# Reshaping a nanobody against endoribonuclease YbeY

The target is endoribonuclease YbeY from the Patescibacteria group.

Target sequence: MISIEVMNLTKQKIAEKDVMLTIKKIIKKLRQKKGFSFLKTVDLSIAFIGEGEMKKINKKYRKINKPTDELSFLLSKTKTKLSGEILLCPTIINQKNYSLLTTHYSLKLNYLLAHAFLHLCGFDHKTNKQYKVMEKIAKKLY

Starting nanobody, numbered sequentially along the chain: QVQLQESGGGLVQAGGSLRLSCAASGSKLIVMDAGWYRQAPGKQREFVAISEAFDTKYAGSVKGRFTISRDNAKNTVYLQMNSLEPEDTAVYYCNVEKFSKQYWGQGTQVTVSA

Folding the sequences together gives this model.
Amino acid sequence: MISIEVMNLTKQKIAEKDVMLTIKKIIKKLRQKKGFSFLKTVDLSIAFIGEGEMKKINKKYRKINKPTDELSFLLSKTKTKLSGEILLCPTIINQKNYSLLTTHYSLKLNYLLAHAFLHLCGFDHKTNKQYKVMEKIAKKLY
Amino acid sequence: QVQLQESGGGLVQAGGSLRLSCAASGSKLIVMDAGWYRQAPGKQREFVAISEAFDTKYAGSVKGRFTISRDNAKNTVYLQMNSLEPEDTAVYYCNVEKFSKQYWGQGTQVTVSA
Repeated sequence: MISIEVMNLTKQKIAEKDVMLTIKKIIKKLRQKKGFSFLKTVDLSIAFIGEGEMKKINKKYRKINKPTDELSFLLSKTKTKLSGEILLCPTIINQKNYSLLTTHYSLKLNYLLAHAFLHLCGFDHKTNKQYKVMEKIAKKLY
Repeated sequence: QVQLQESGGGLVQAGGSLRLSCAASGSKLIVMDAGWYRQAPGKQREFVAISEAFDTKYAGSVKGRFTISRDNAKNTVYLQMNSLEPEDTAVYYCNVEKFSKQYWGQGTQVTVSA
């Protein structure tokens, strides 16, 4: 029971079908791991938004007056259900390197989808240790 | 597209209470401003209350009597209206702003008799 909604509110071309397939693959792989029983039912919204709109939201919810590449909002997490929303800004994604061997947009997007979803699951990367744990898991998801 | 459905309106005597509900579909409420406006006969639509990320705001005429709240899990916003007066008689509209677009419900009639 995976319900995913993808919206593109920008003028940039987004391969929404590929986004849908990638996030479903990430969720299915995580479901197979111990400690992820809350992924039995997933209700997720993914929206691509412009730089100006991302700046407004980032200021409102994080009090940071600049755009960012990704914001994740957890709606609910129970023993068997995860619900939330992921916001992505293609303009900012295009500008960032993410320490990848390539600047190819689809690989940067897959990286972000994995990390954004892990954030919803309760992972954090405020420290180097947390970052390395999250990165190790993310590489196996896509 | 966000779709909004109001309910809970009706006829009530002065001093009474009503609870309005606005159920949203087509998008989640957690990243949007949601609120209520009203329009009395022959008047322009006026602001009543709004729920923002970290704050709520009320028109002066309803402050202390009306309370806006929301249940993001049910994708619903509420307006609890207490100590109703005949001047509160109006059609009440749910309004949501998400990604710089506004969405409106069809309205629900509230009639307060003396």

All structures and binding effects here, however plausible, are computed predictions rather than measurements.

## 1. Lysine 98 to serine

Would changing the binder's lysine 98 to serine alter binding? Yes, it is predicted to bind more weakly than the parent (the best design so far, here the starting nanobody).

Lys98, in CDR3, forms a salt bridge with the target's Glu85. Serine is short and uncharged, so it cannot replace that pairing, which may explain why the variant has no reliably modelled pose.

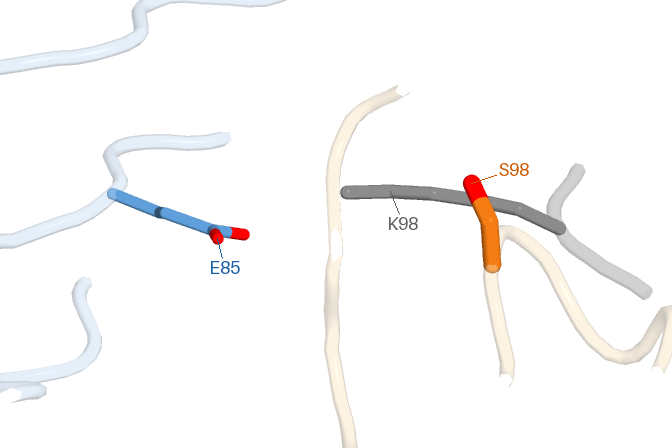
Lysine 98 to serine beside the target's Glu85, with the old side chain in gray, the new one in orange and target residues in blue. Dashes in these pictures mark polar contacts in a single prediction; the text follows the consensus of the predictions, so the two can differ.

## 2. Serine 100 to tyrosine

Might the serine 100 to tyrosine variant bind more poorly? Yes, poorer binding is expected.

Ser100, also in CDR3, hydrogen-bonds to the target's Glu53 and Lys56. With tyrosine, the binder's placement becomes uncertain. Tyrosine keeps a hydroxyl, but its ring probably holds that group too far out to serve the same partners.

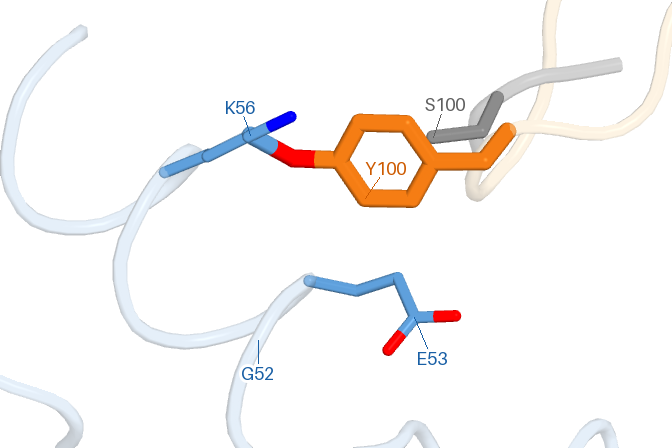
Serine 100 to tyrosine, with the target's Gly52, Glu53 and Lys56.

## 3. Alanine 53 to glycine

Is it true that with alanine 53 to glycine, the binder no longer binds as well? No, it is predicted to bind better.

In CDR2, Ala53 rests against the target's helical Lys60 and Tyr61, whereas glycine only grazes them. Less contact can be useful: removing the methyl group may relieve crowding or let the loop bend more comfortably. This variant becomes the parent.

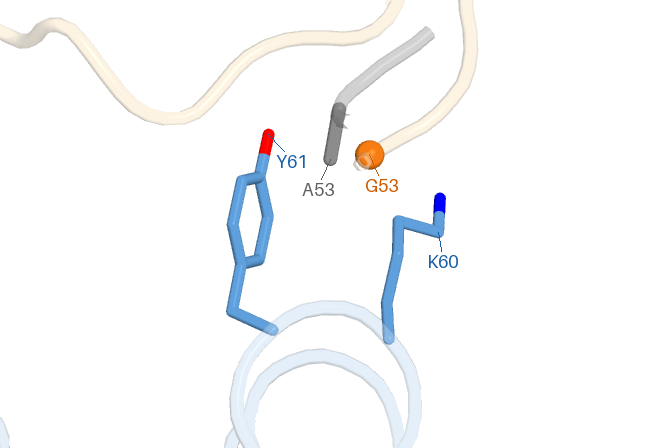
Alanine 53 to glycine, with the target's Lys60 and Tyr61.

## 4. Lysine 28 to isoleucine

Which way does lysine 28 to isoleucine shift affinity? Neither way; predicted affinity is about the same.

This CDR1 substitution trades a salt bridge with the target's Asp43 for packing against Asp43, Leu44, Ser45 and Gly84. The binder also gains hydrogen bonds from Ser27 to target Glu5 and from Met32's backbone to target Tyr61, while Ser100 loses its bond to target Lys56. Gains and losses seem to cancel, and the parent stays.

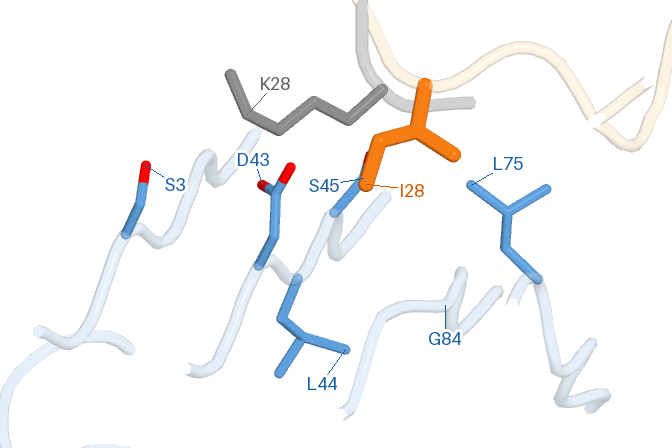
Lysine 28 to isoleucine, with the target's Ser3, Asp43, Leu44, Ser45, Leu75 and Gly84.

## 5. Glycine 53 to phenylalanine

For the glycine 53 to phenylalanine variant, in which direction does binding move? Downward: modelled binding deteriorates.

Where glycine skims the target's Lys60 and Tyr61, phenylalanine lies against Tyr61, Phe73 and Leu75. The binder's Lys28 and Ile30 also pick up packing with target Leu44 and Glu85, respectively. The added contacts don't explain the decline, though making room for the ring may force a less favorable pose.

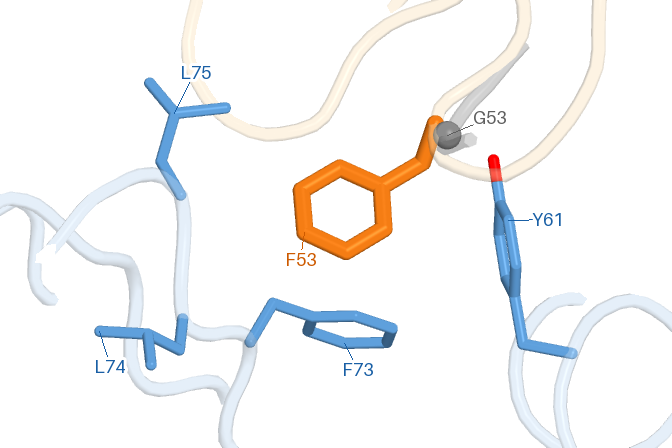
Glycine 53 to phenylalanine, with the old binder laid onto the new pose beside the target's Tyr61, Phe73, Leu74 and Leu75.

## 6. Substitutions at 30, 53 and 54

Would isoleucine 30 to valine, glycine 53 to alanine and phenylalanine 54 to arginine together change binding? No, the prediction is essentially unchanged.

In CDR1, Val30 still touches the target's Phe73 and Leu75 but lacks isoleucine's backbone hydrogen bond to Glu85. In CDR2, Ala53 restores packing with target Lys60 and Tyr61, while Arg54 largely gives up phenylalanine's contact with Tyr61. The binder's Met32 adds a backbone hydrogen bond to that tyrosine. Opposing effects could be hiding here, and none of the three is kept.

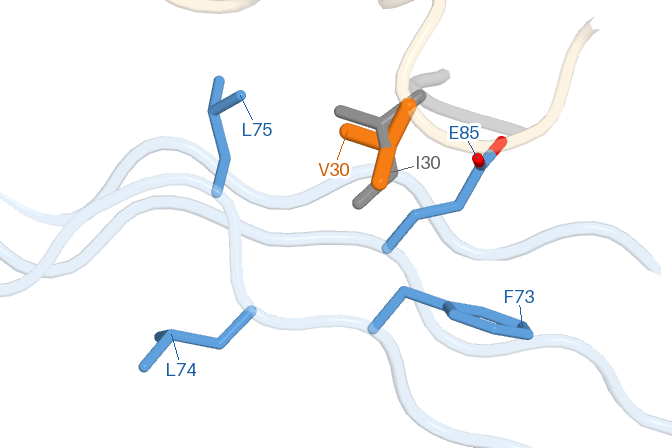
Isoleucine 30 to valine, with the target's Phe73, Leu74, Leu75 and Glu85.

## 7. Substitutions at 33, 54 and 100

Might a variant combining aspartate 33 to histidine, phenylalanine 54 to histidine and serine 100 to asparagine bind more poorly? Yes, far poorer binding is expected.

In the parent, CDR1's Asp33 forms a salt bridge with the target's Lys60, Phe54 leans on Tyr61, and Ser100 bonds to Glu53 and Lys56. Altering all three leaves no dependable pose, and the blame cannot be assigned to any one substitution.

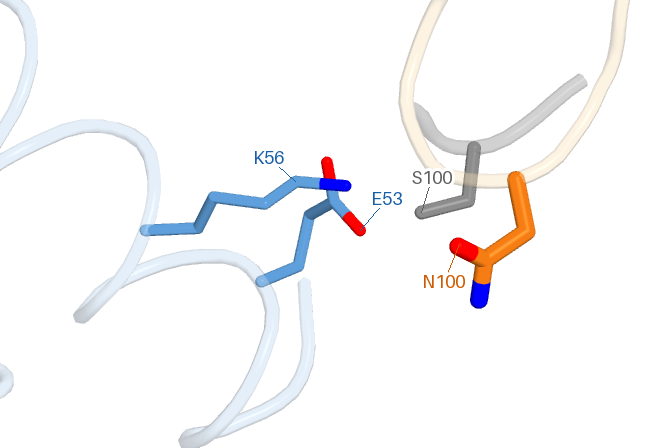
Serine 100 to asparagine, with the variant laid onto the parent's pose beside the target's Glu53 and Lys56.

## 8. Aspartate 33 to glutamine

Is it true that aspartate 33 to glutamine weakens binding? Yes, this variant is predicted to bind less well.

Glutamine can form hydrogen bonds, but it lacks the negative charge that pairs Asp33 with the target's Lys60. The binder cannot be placed with confidence, which suggests that polarity alone is not enough here.

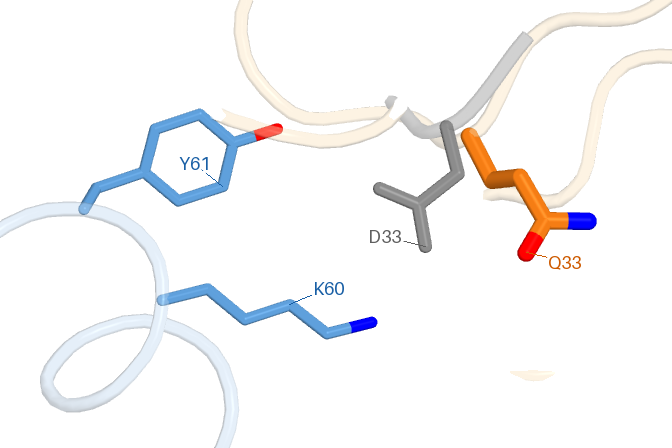
Aspartate 33 to glutamine, with the target's Lys60 and Tyr61.

## 9. Serine 100 to phenylalanine

Which way does serine 100 to phenylalanine move affinity? Downward; computed affinity drops steeply.

Phenylalanine's side chain cannot hydrogen-bond to the target's Glu53 and Lys56 as serine does, and no clear pose emerges. Together with the tyrosine variant, this suggests that a bulky ring suits this charged patch poorly.

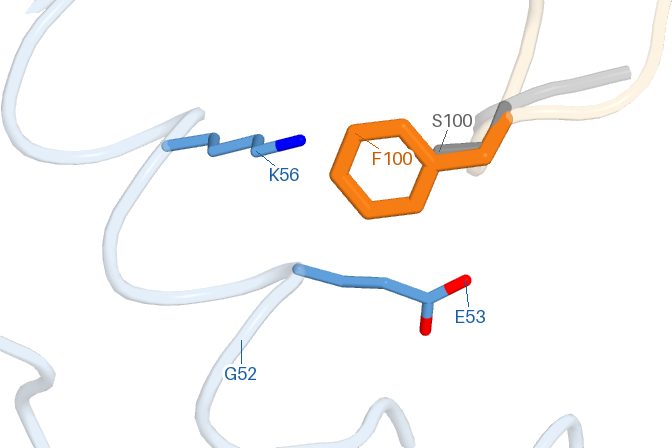
Serine 100 to phenylalanine, with the target's Gly52, Glu53 and Lys56.

## 10. Glycine 53 to histidine

In which direction does binding change with glycine 53 to histidine? Downward: predicted binding deteriorates sharply.

Glycine's light touch on the target's Lys60 and Tyr61 gives way to an unresolved binding mode. Both rings tried here fare worse than glycine, so space beside this helix is probably limited.

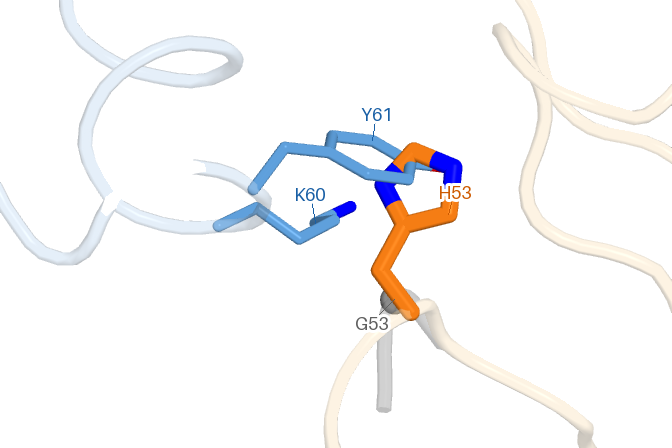
Glycine 53 to histidine, with the variant laid onto the parent's pose beside the target's Lys60 and Tyr61.

## 11. Methionine 32 to tyrosine

Would methionine 32 to tyrosine make any difference to binding? Yes, stronger binding is predicted.

Either side chain at this CDR1 position only brushes the target's Tyr61. Elsewhere, the binder's Ile30 gains packing with target Glu85, and Phe99 loses it with target Glu53. These contacts offer no clear explanation, though tyrosine might help support the loop's shape. This variant becomes the parent.

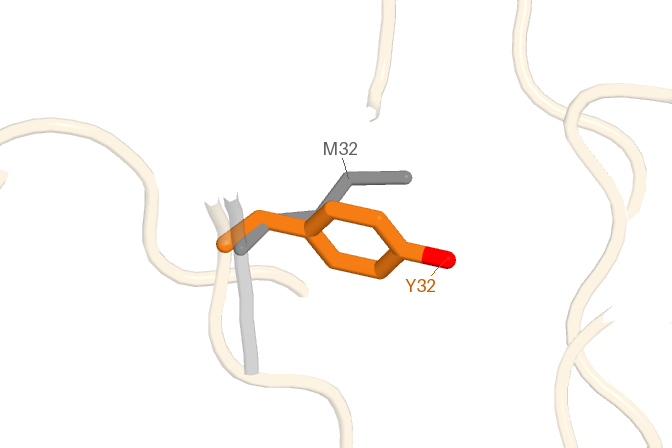
Methionine 32 to tyrosine, with no target residue close enough to be drawn.

## 12. Aspartate 33 to alanine

Might the aspartate 33 to alanine variant bind more poorly? Yes, much poorer binding is expected.

Alanine loses the salt bridge to the target's Lys60 and makes no lasting contact. The binder's Glu52 pairs with that lysine instead, and framework Asn72 meets target Leu75, but Phe54 leaves target Tyr61. The replacement bridge apparently cannot compensate, so where the acid sits seems to matter as well as its charge.

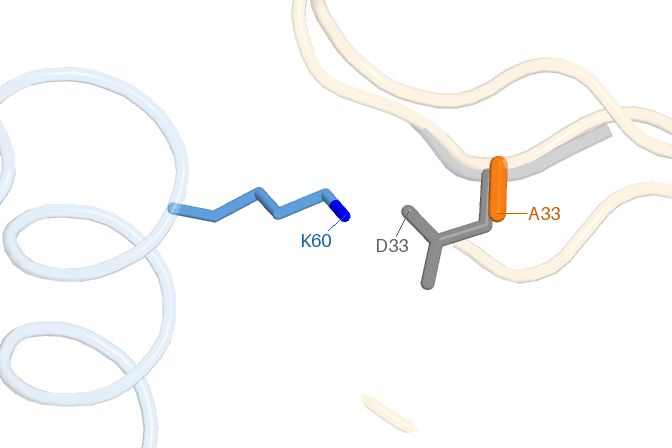
Aspartate 33 to alanine, with the target's Lys60.

## 13. Isoleucine 30 to valine

Is it true that isoleucine 30 to valine, on its own, weakens binding? No, the variant is predicted to bind about as well.

Valine keeps isoleucine's packing against the target's Leu75, Gly84 and Glu85 and adds Phe73, while the binder's Lys28 gains contact with target Ser45. Either branched hydrophobic side chain seems to suit this strand surface. The parent retains Ile30.

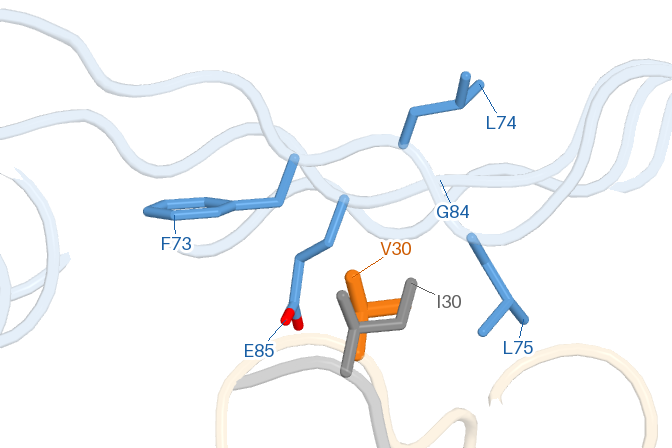
Isoleucine 30 to valine, with the target's Phe73, Leu74, Leu75, Gly84 and Glu85.

## 14. Substitutions at 28, 29 and 54

Which way do lysine 28 to isoleucine, leucine 29 to tyrosine and phenylalanine 54 to leucine shift affinity? Upward; predicted affinity rises greatly.

Position 28 gives up its salt bridge with the target's Asp43 and has no steady partner. Its CDR1 neighbor does the reverse: Leu29 had no consistent contact, but Tyr29 hydrogen-bonds to Asp43 and lies across Asp43, Ser45, Gly84 and Glu85. A flat ring with a polar tip plausibly suits these small and acidic residues.

Leu54 keeps the packing with target Tyr61 and adds a backbone-to-backbone hydrogen bond with Lys60. The binder's Ile30 exchanges packing on target Gly84 and Glu85 for Leu74, and gains backbone hydrogen bonds to Tyr61 and Glu85. No single substitution can take the credit, and all three enter the new parent.

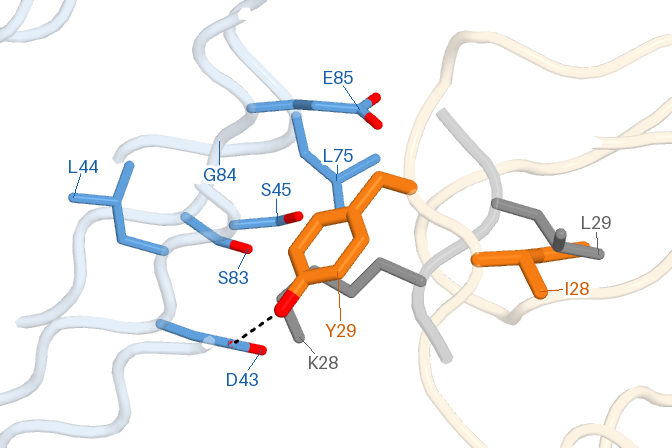
Leucine 29 to tyrosine and lysine 28 to isoleucine, with the target's Asp43, Leu44, Ser45, Leu75, Ser83, Gly84 and Glu85.

## 15. Substitutions at 29, 30 and 54

Where does binding go with tyrosine 29 to leucine, isoleucine 30 to valine and leucine 54 to glycine? Downward: modelled binding deteriorates greatly.

Leu29 loses tyrosine's hold around the target's Asp43, and Gly54 loses leucine's on Lys60 and Tyr61. Val30 touches target Phe73, Leu75 and Glu85 but drops Leu74 and both backbone hydrogen bonds. The binder's Ile28 now reaches target Asp43 and Leu44, while Val31 stops packing against Glu85. Valine 30 was tolerated in an earlier parent, so suspicion falls on positions 29 and 54, though neither is isolated.

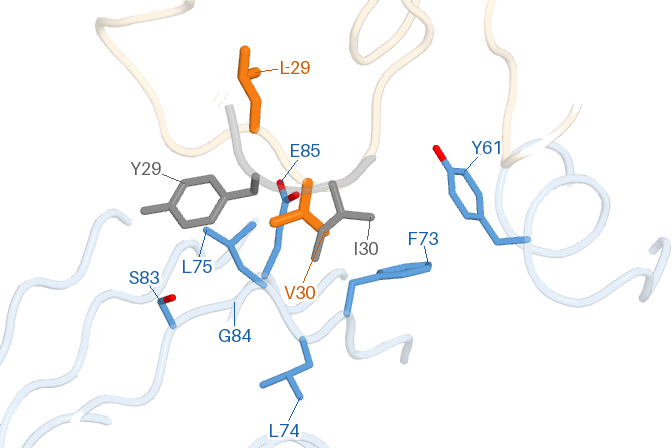
Isoleucine 30 to valine and tyrosine 29 to leucine, with the target's Tyr61, Phe73, Leu74, Leu75, Ser83, Gly84 and Glu85.

## 16. Valine 31 to phenylalanine

Would valine 31 to phenylalanine change binding? Yes, weaker binding is predicted.

Val31, in CDR1, nestles among the target's Ile57, Tyr61, Phe73, Glu85 and Leu87, with a backbone hydrogen bond to Glu85. Phenylalanine retains all of this and adds Leu71. No lost contact explains the result, but the ring may overfill a space that valine already fits.

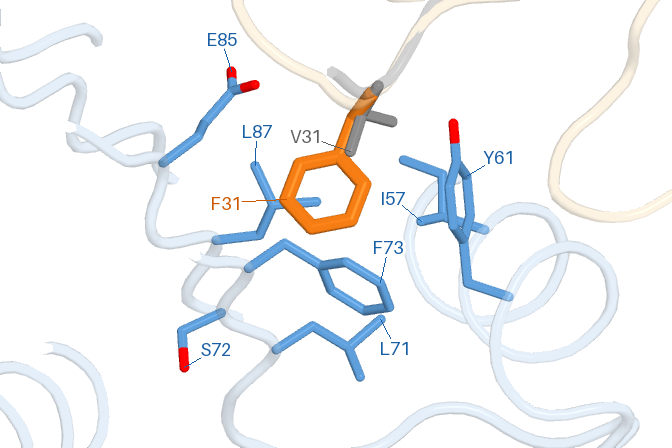
Valine 31 to phenylalanine, with the target's Ile57, Tyr61, Leu71, Ser72, Phe73, Glu85 and Leu87.

## What this target wants

The best design is variant 14, which carries Ile28, Tyr29, Tyr32, Gly53 and Leu54. Its interface is modelled with confidence, and it is predicted to bind far better than the starting nanobody.

Final sequence: QVQLQESGGGLVQAGGSLRLSCAASGSIYIVYDAGWYRQAPGKQREFVAISEGLDTKYAGSVKGRFTISRDNAKNTVYLQMNSLEPEDTAVYYCNVEKFSKQYWGQGTQVTVSA

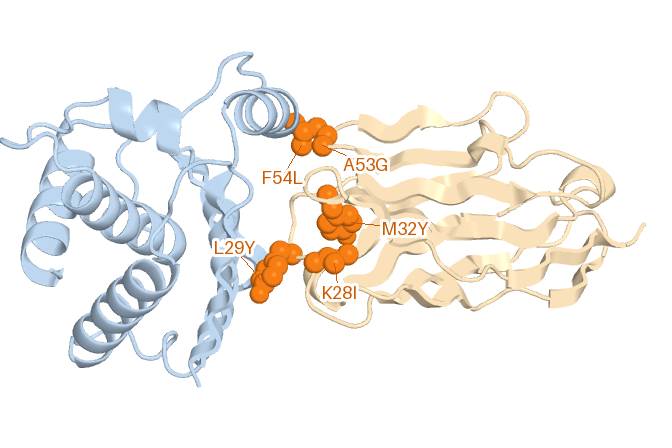
The final complex, with the target in pale blue, the binder in pale orange and side chains that differ from the start as orange spheres.

The predictions favor an interface led by CDR1: tyrosine at 29 to reach the target's Asp43, isoleucine or valine at 30 against Phe73 and Leu75, and compact valine at 31 between helix and strands. Leucine at 54 rests on target Tyr61, although its benefit, like that of Tyr29, is seen only in combination. The binder's Phe99, never varied, covers a hydrophobic patch of target Leu9, Ala47, Ile49, Ile57 and Leu87.

They also favor two charge pairs, binder Asp33 with target Lys60 and binder Lys98 with target Glu85, whereas the salt bridge from position 28 appears dispensable. Glycine is preferred at binder position 53 and tyrosine at 32, despite little direct contact. Serine is the best residue tried at 100, though it is not among the final design's main contacts.

The substitutions to avoid, by these predictions, are those that neutralize binder positions 33 or 98, or put aromatic rings at 31, 53 or 100, even when a ring touches more of the target.